# Designing a minibinder for a Ras-like GTPase

The target is a small, Ras-like GTPase from Methanopyri.

Target sequence: MISEDSGSNEDREVKIAVIGPEDAGKTTVVRQLSDKFTTVSPRGKTVGIDFGKCKYYEGVYMFGVPGHLRFKFVMRLGARNADGMILVIDSADPRIDKAVKIYNIVKSVVKNPHRVVVFANKQDLPDALSPEQVGELVKRALGISPPVIGTVAIKGEGLREGLDTLLFQPTYNGTNEIDDIEIKGIR

Starting minibinder: NTDEVIDPILIEILETAKSEKAVDKIVDKYSKYISSAEIIEDVKEFARAFVKMKKKIKIRILLKR

Computed backbone of the complex, before any changes:
Amino acid sequence: MISEDSGSNEDREVKIAVIGPEDAGKTTVVRQLSDKFTTVSPRGKTVGIDFGKCKYYEGVYMFGVPGHLRFKFVMRLGARNADGMILVIDSADPRIDKAVKIYNIVKSVVKNPHRVVVFANKQDLPDALSPEQVGELVKRALGISPPVIGTVAIKGEGLREGLDTLLFQPTYNGTNEIDDIEIKGIR
Amino acid sequence: NTDEVIDPILIEILETAKSEKAVDKIVDKYSKYISSAEIIEDVKEFARAFVKMKKKIKIRILLKR
Repeated sequence: MISEDSGSNEDREVKIAVIGPEDAGKTTVVRQLSDKFTTVSPRGKTVGIDFGKCKYYEGVYMFGVPGHLRFKFVMRLGARNADGMILVIDSADPRIDKAVKIYNIVKSVVKNPHRVVVFANKQDLPDALSPEQVGELVKRALGISPPVIGTVAIKGEGLREGLDTLLFQPTYNGTNEIDDIEIKGIR
Repeated sequence: NTDEVIDPILIEILETAKSEKAVDKIVDKYSKYISSAEIIEDVKEFARAFVKMKKKIKIRILLKR
């Protein structure tokens, strides 16, 4: 009898922002986690916003944003009211100073800046820092201690684990209340 | 901040513009509040790409309220 008219389906859809420095692997993360993937790019440019429909959960969508600070407005648009963030770091070249700037831009527009997971990407490279070492760089630079998952995005390794951590970890908001994400269904 | 207007411009464009010409008109209406010609052109080019995207669900979720 009672329809789900309040809040609409769009208010219950889960939006994830995928952020991080250039060349950290954000596009690959979105593509590998999605059964429908596209990029919206200006004509003749390699810069755009990635869109992915999650292949594991109904109603979960990912937006990968550019990692260059020239495109702050794209970062804000792609992260607008996002339910969670994936911060992708190249473990062999973390560029933590840029990651700090990007995170600080994005956190101002998301629903809960505490719902974040770090993908310590490119663990296959010989110079890759361990996930624990990447987490230490993040803590020192950002003052936060999110979960850190080692990933090899081109091989799909660690990606589902990292997504599940983001979606299902207990996460507190600024009022010390648990801020759970409701998933419509498993695909 | 002179660039504060960019976000509401993009939202207006995504909600209302149906052509590249409409995008340019909206951006130009506010261009005096945007700090550089490079930023104006970046905003136009990005917004034009979005207008060519015809999938309402992507726009709705992108703008998420």

Nothing here is measured; every structure and outcome is a computed prediction.

## D42Y/K64P

Problem: Binder D42 forms a salt bridge with target R70 and touches F71 and F73. Binder K64 pairs with target D83 and makes backbone hydrogen bonds to R80 and N81. Would the model prefer D42Y/K64P to the parent sequence, the best design so far?

Solution: No, the parent is predicted to bind far better and stays. The variant has no reliable placement. Both changes remove a charge pair, and proline restricts the backbone, so either could be responsible.

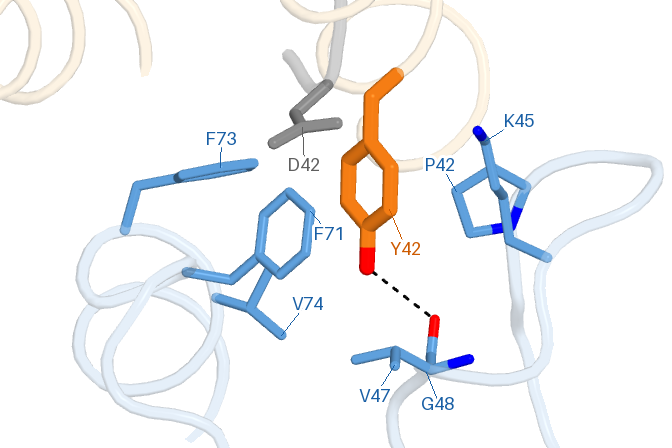
D42Y near target P42, F71 and F73, with the old side chain gray, the new one orange and target residues blue. Only one of the repeated predictions is pictured each time, with dashes for its possible hydrogen bonds; the text follows the consensus of the predictions, so the two can differ.

## L62I

Problem: Binder L62, in helix 4, rests against target F63 and L77 and makes a backbone hydrogen bond to K15. Does L62I reduce predicted affinity?

Solution: Yes, sharply, so the parent stays. I62 holds no lasting contact, and binder D7 loses its packing against target R76. Isoleucine branches closer to the backbone, which suggests that shape matters here as well as hydrophobicity.

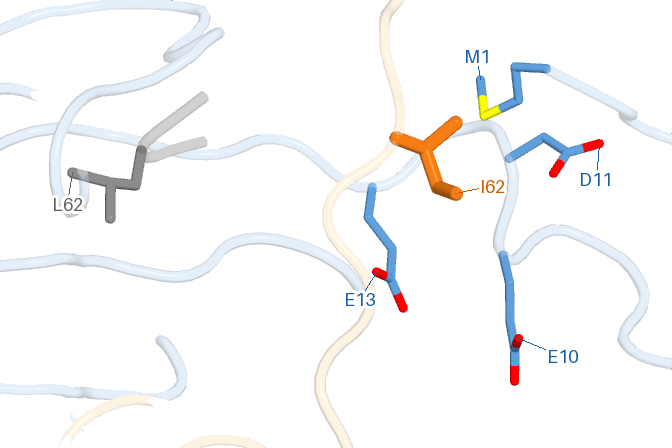
L62I near target E10, D11 and E13, with the parent overlaid on the variant's pose.

## I61F

Problem: Binder I61 lies against target E13, Y61 and F63. Does I61F undermine what the parent does well?

Solution: No, it keeps pace in predicted binding, though it is not adopted. The ring meets the same residues, apparently fitting here without adding anything.

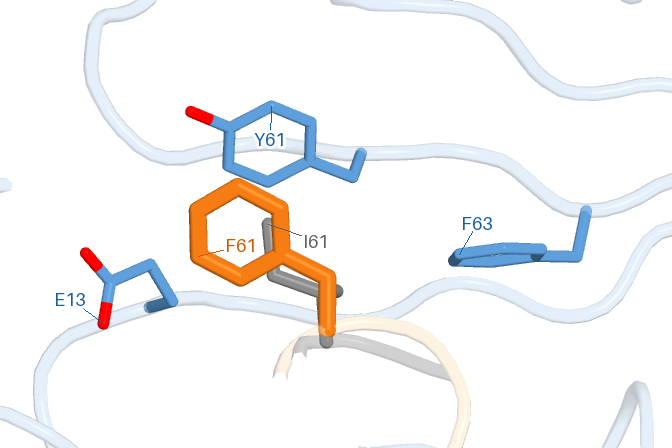
I61F beside target E13, Y61 and F63.

## I6V/L62Y

Problem: Binder I6, in helix 1, touches target F73, while L62 meets K15, F63 and L77. Would I6V/L62Y be worth keeping?

Solution: No, predicted binding falls steeply, and no convincing complex emerges. Valine shortens a hydrophobic contact, and tyrosine brings bulk and a hydroxyl to an oily patch. Either might explain the loss.

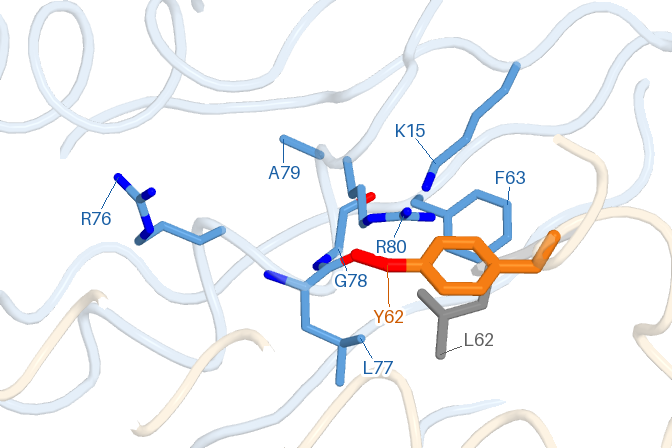
L62Y near target K15, F63, L77 and R80.

## V43E

Problem: Binder V43, in helix 3, sits against target F73. Would V43E be preferred over the parent?

Solution: No, the parent is expected to bind far better, and the variant cannot be placed with confidence. Burying a carboxylate against an aromatic ring probably costs hydration with little in return.

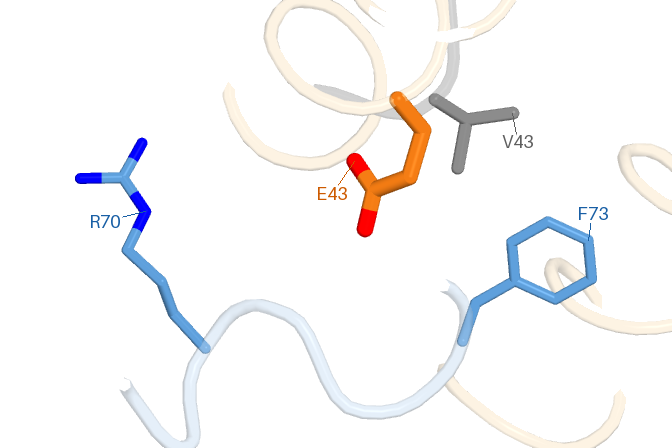
V43E near target R70 and F73.

## L10M

Problem: Binder L10 also touches target F73, from helix 1. Does L10M lower the modelled affinity?

Solution: No, predicted affinity rises, and this becomes the parent sequence. M10 still meets F73, while binder I57 gains target F51 and binder K58 gains target Y61. Flexible methionine may settle better against the ring, though the contacts do not establish why.

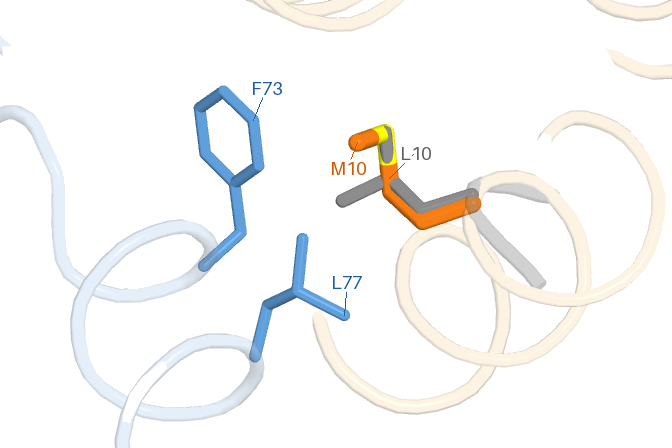
L10M beside target F73 and L77.

## E20L/L62F

Problem: Binder E20, in helix 2, has no regular target partner, whereas L62 meets target K15, F63 and L77. Does E20L/L62F undermine the parent's interface?

Solution: Yes, predicted binding is weaker, so both changes are dropped. L20 stays clear of the target. F62 keeps the old contacts and adds target I49, F51 and G78, while binder E45 loses its salt bridge to target K45. More contact need not mean a better fit, although neither change is isolated.

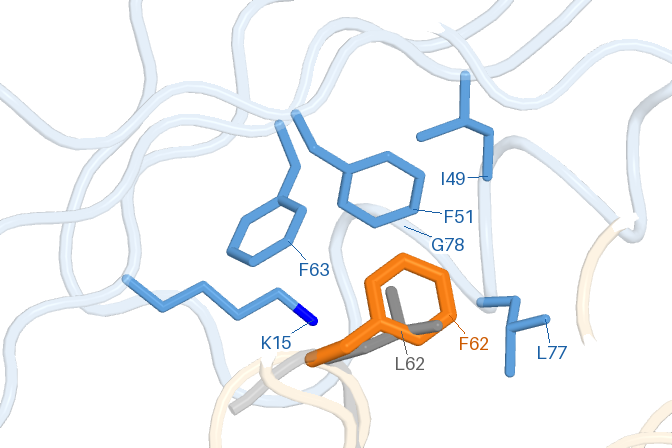
L62F among target K15, I49, F51, F63 and L77.

## F46W/F50L

Problem: In helix 3, binder F46 touches target P42, V47, F71, F73 and V74, and binder F50 touches V40, I49 and L77. Would F46W/F50L be worth keeping?

Solution: Yes, predicted binding improves, making this the new parent. W46 keeps the old partners and adds target G48, I49 and P66, while L50 retains only V40. The larger ring plausibly fills this hydrophobic pocket, with leucine making room, but the credit belongs to the pair.

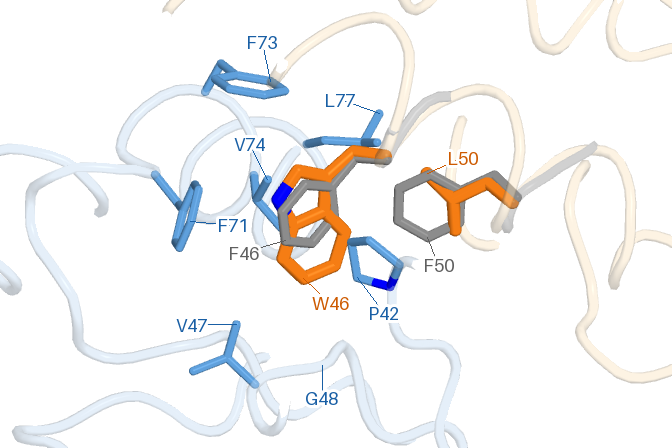
F46W/F50L near target P42, V47, F71, F73, V74 and L77.

## K58P

Problem: Binder K58, in the loop before helix 4, leans on target F51 and Y61. Would the model favor K58P?

Solution: No, neither is predicted to bind better, and the parent stays. P58 keeps only F51. Binder R60 loses its salt bridge to target E10, and binder K64 its hydrogen bond to R80. The loop seems to tolerate proline despite these losses.

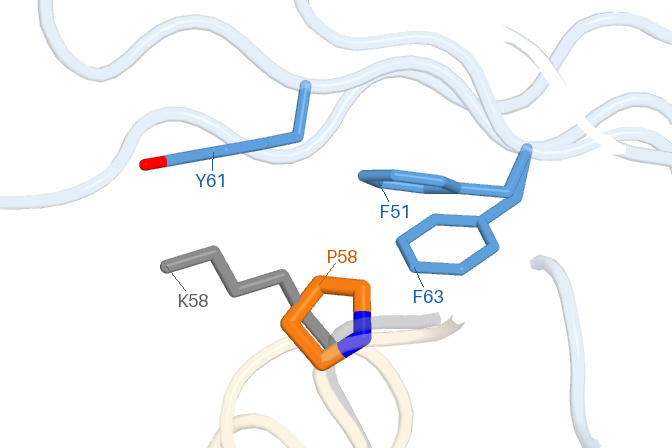
K58P near target F51, Y61 and F63.

## I61F/L62F

Problem: Binder I61 touches target E13, Y61 and F63, and L62 meets K15, F63 and L77. Does I61F/L62F reduce expected affinity?

Solution: Yes, predicted affinity drops greatly, and the parent is retained. The backbone bond to target K15 moves from position 62 to 61. F62 touches F51 and L77 and bonds to R80, which binder K64 releases. The rings may displace helix 4, though their separate effects are unclear.

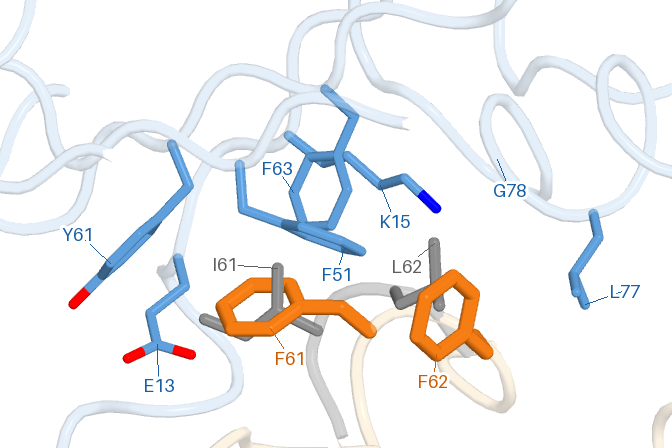
I61F/L62F among target E13, K15, F51, Y61, F63 and L77.

## I11F/I61E

Problem: Binder I11, in helix 1, touches target R80, and I61 lies against E13, Y61 and F63. Does I11F/I61E undermine the parent's fit?

Solution: Yes, modelled binding declines, so neither change is kept. F11 adds target L77. E61 bonds to K15 through its backbone, but loses Y61 and sits near the negative E13. Repulsion is a plausible cause, although F11 may contribute.

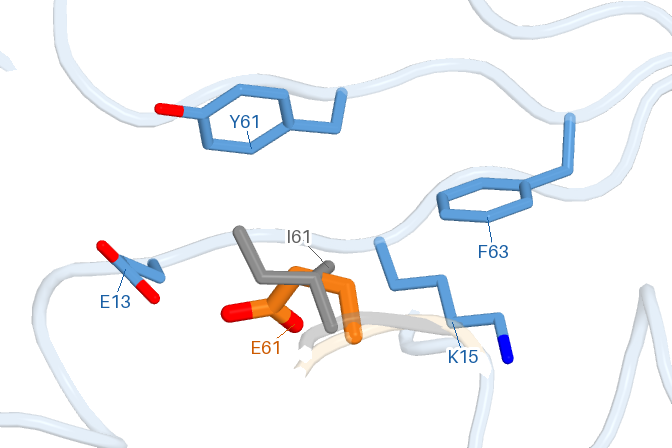
I61E near target E13, K15, Y61 and F63.

## W46L/L63A

Problem: Binder W46 occupies the pocket running from target P42 to V74, and binder L63 makes a backbone hydrogen bond to R80. Would W46L/L63A be worth adopting?

Solution: No, predicted binding declines severely. L46 reaches only target I49 and F71, and A63 just grazes L77 and R80. The binder shifts, moving its I6 from target F73 to R70 and F71. An underfilled pocket is a likely contributor, but the changes cannot be separated.

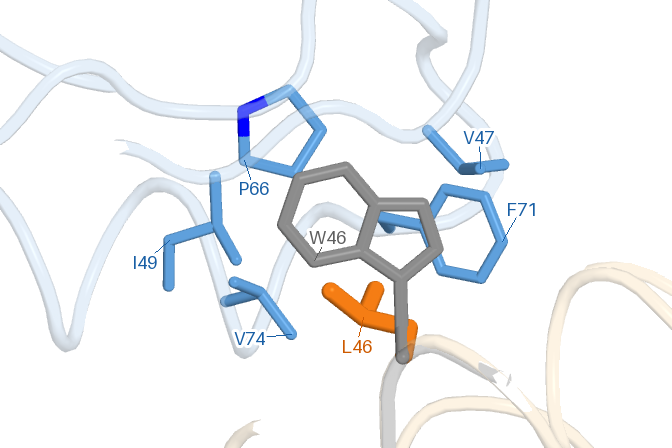
W46L near target V47, I49, P66, F71 and V74, with the parent overlaid on the variant's pose.

## L63F

Problem: Binder L63 holds target R80 through its backbone. Would L63F be preferred over the parent?

Solution: No, the parent is predicted to bind far better and stays. The new ring touches target L77, but binder positions 63 and 64 both lose their bonds to R80. Even a backbone contact can apparently depend on a side chain of suitable shape.

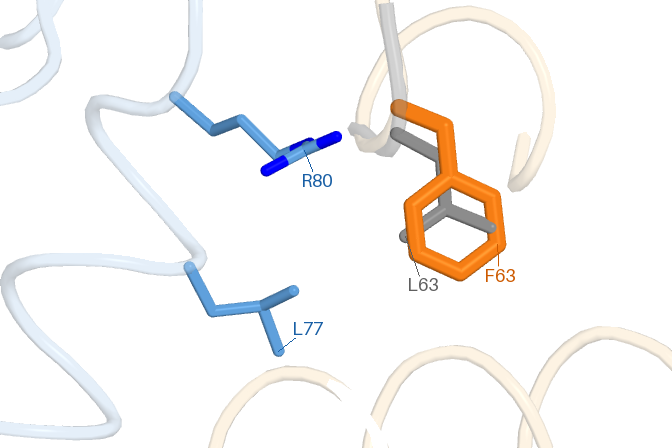
L63F beside target L77 and R80.

## E45D/M53N

Problem: In helix 3, binder E45 forms a salt bridge with target K45, and binder M53 touches V40. Does E45D/M53N reduce predicted affinity?

Solution: No, it seems steady, and the parent is retained. The shorter D45 trades the bridge for contact with target P42, N53 still touches V40, and binder I57 gains target F63. Both changed positions appear forgiving.

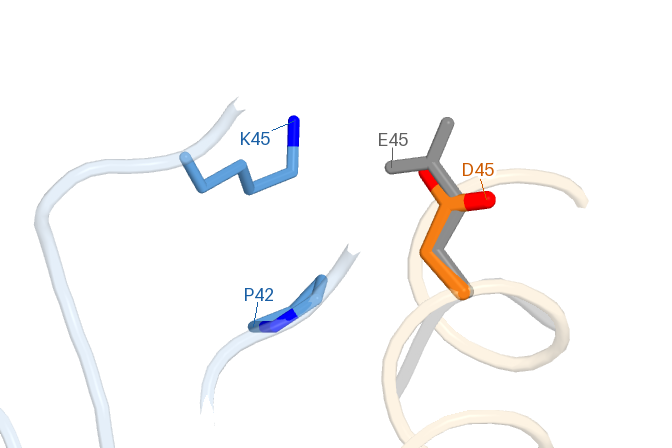
E45D beside target P42 and K45.

## E45D/K58P

Problem: Binder E45 pairs with target K45, and binder K58 touches target F51 and Y61. Does E45D/K58P undermine what the parent achieves?

Solution: No, predicted binding keeps pace, and the parent stays. Here D45 both bridges to K45 and touches P42. P58 keeps F51, while binder R60 loses target E10. That charge pair again looks dispensable.

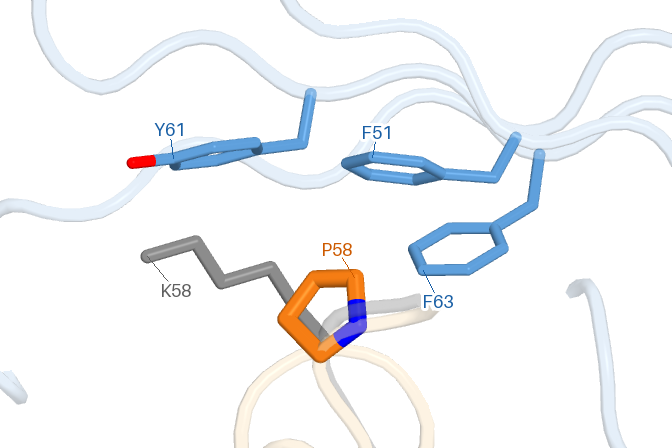
K58P near target F51, Y61 and F63.

## I61F with M10, W46 and L50

Problem: Binder I61 still touches target E13, Y61 and F63, but the parent now carries L10M/F46W/F50L. Would I61F be worth keeping in this setting?

Solution: No, predicted binding falls sharply. F61 keeps those partners, but the backbone bond to target K15 again moves from position 62 to 61. Binder I57 loses target V40, and binder K58 trades F51 for a salt bridge with E13. The ring may now disturb the seating of helix 4, so a change tolerated in one parent can be costly in another.

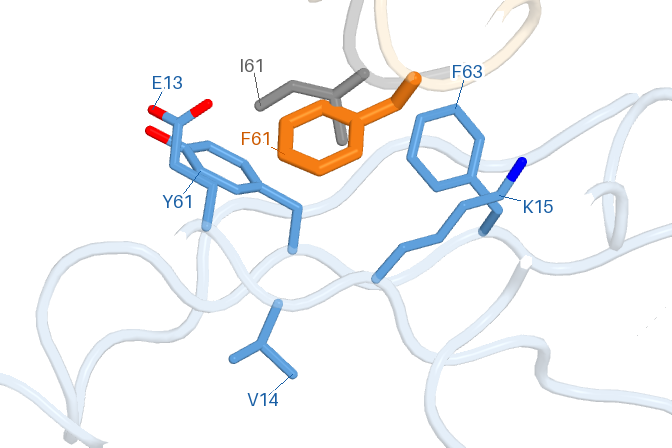
I61F near target E13, K15, Y61 and F63.

## What this target wants

The best design carries L10M/F46W/F50L and is predicted to bind far better than the start, with a confidently modelled interface.

Final sequence: NTDEVIDPIMIEILETAKSEKAVDKIVDKYSKYISSAEIIEDVKEWARALVKMKKKIKIRILLKR

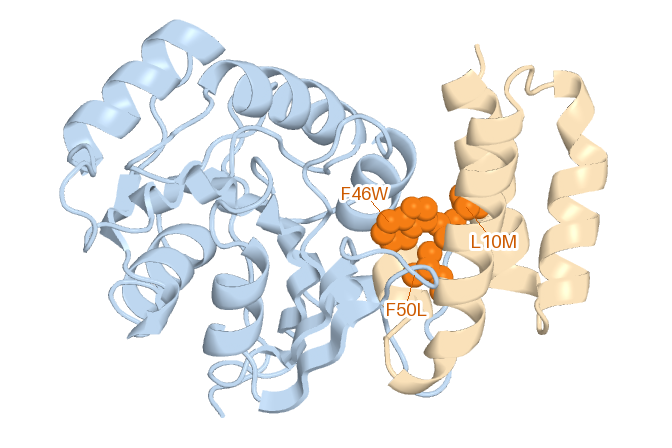
The whole final complex, with the target pale blue, the binder pale orange and the changed side chains as orange spheres.

The predictions favor hydrophobic cover for target F73 from binder I6, M10 and V43. They favor tryptophan at binder position 46, reaching target I49, P66, F71 and V74, together with leucine at 50. Around this core, acidic binder residues D3 and D7 pair with target R76, and D42 with R70, although none is tested alone.

At the binder's C-terminal end, the predictions favor the aliphatic I61, L62 and L63, with backbone bonds to target K15 and R80, followed by K64 pairing with target D83. Binder positions 45, 53 and 58 tolerate the changes tried.

The predictions argue against charge at binder position 43 and against swapping leucine 62 for isoleucine. They also discourage aromatic rings at 61 to 63 in this design and, less certainly, an acid at 61 or a small side chain at 46.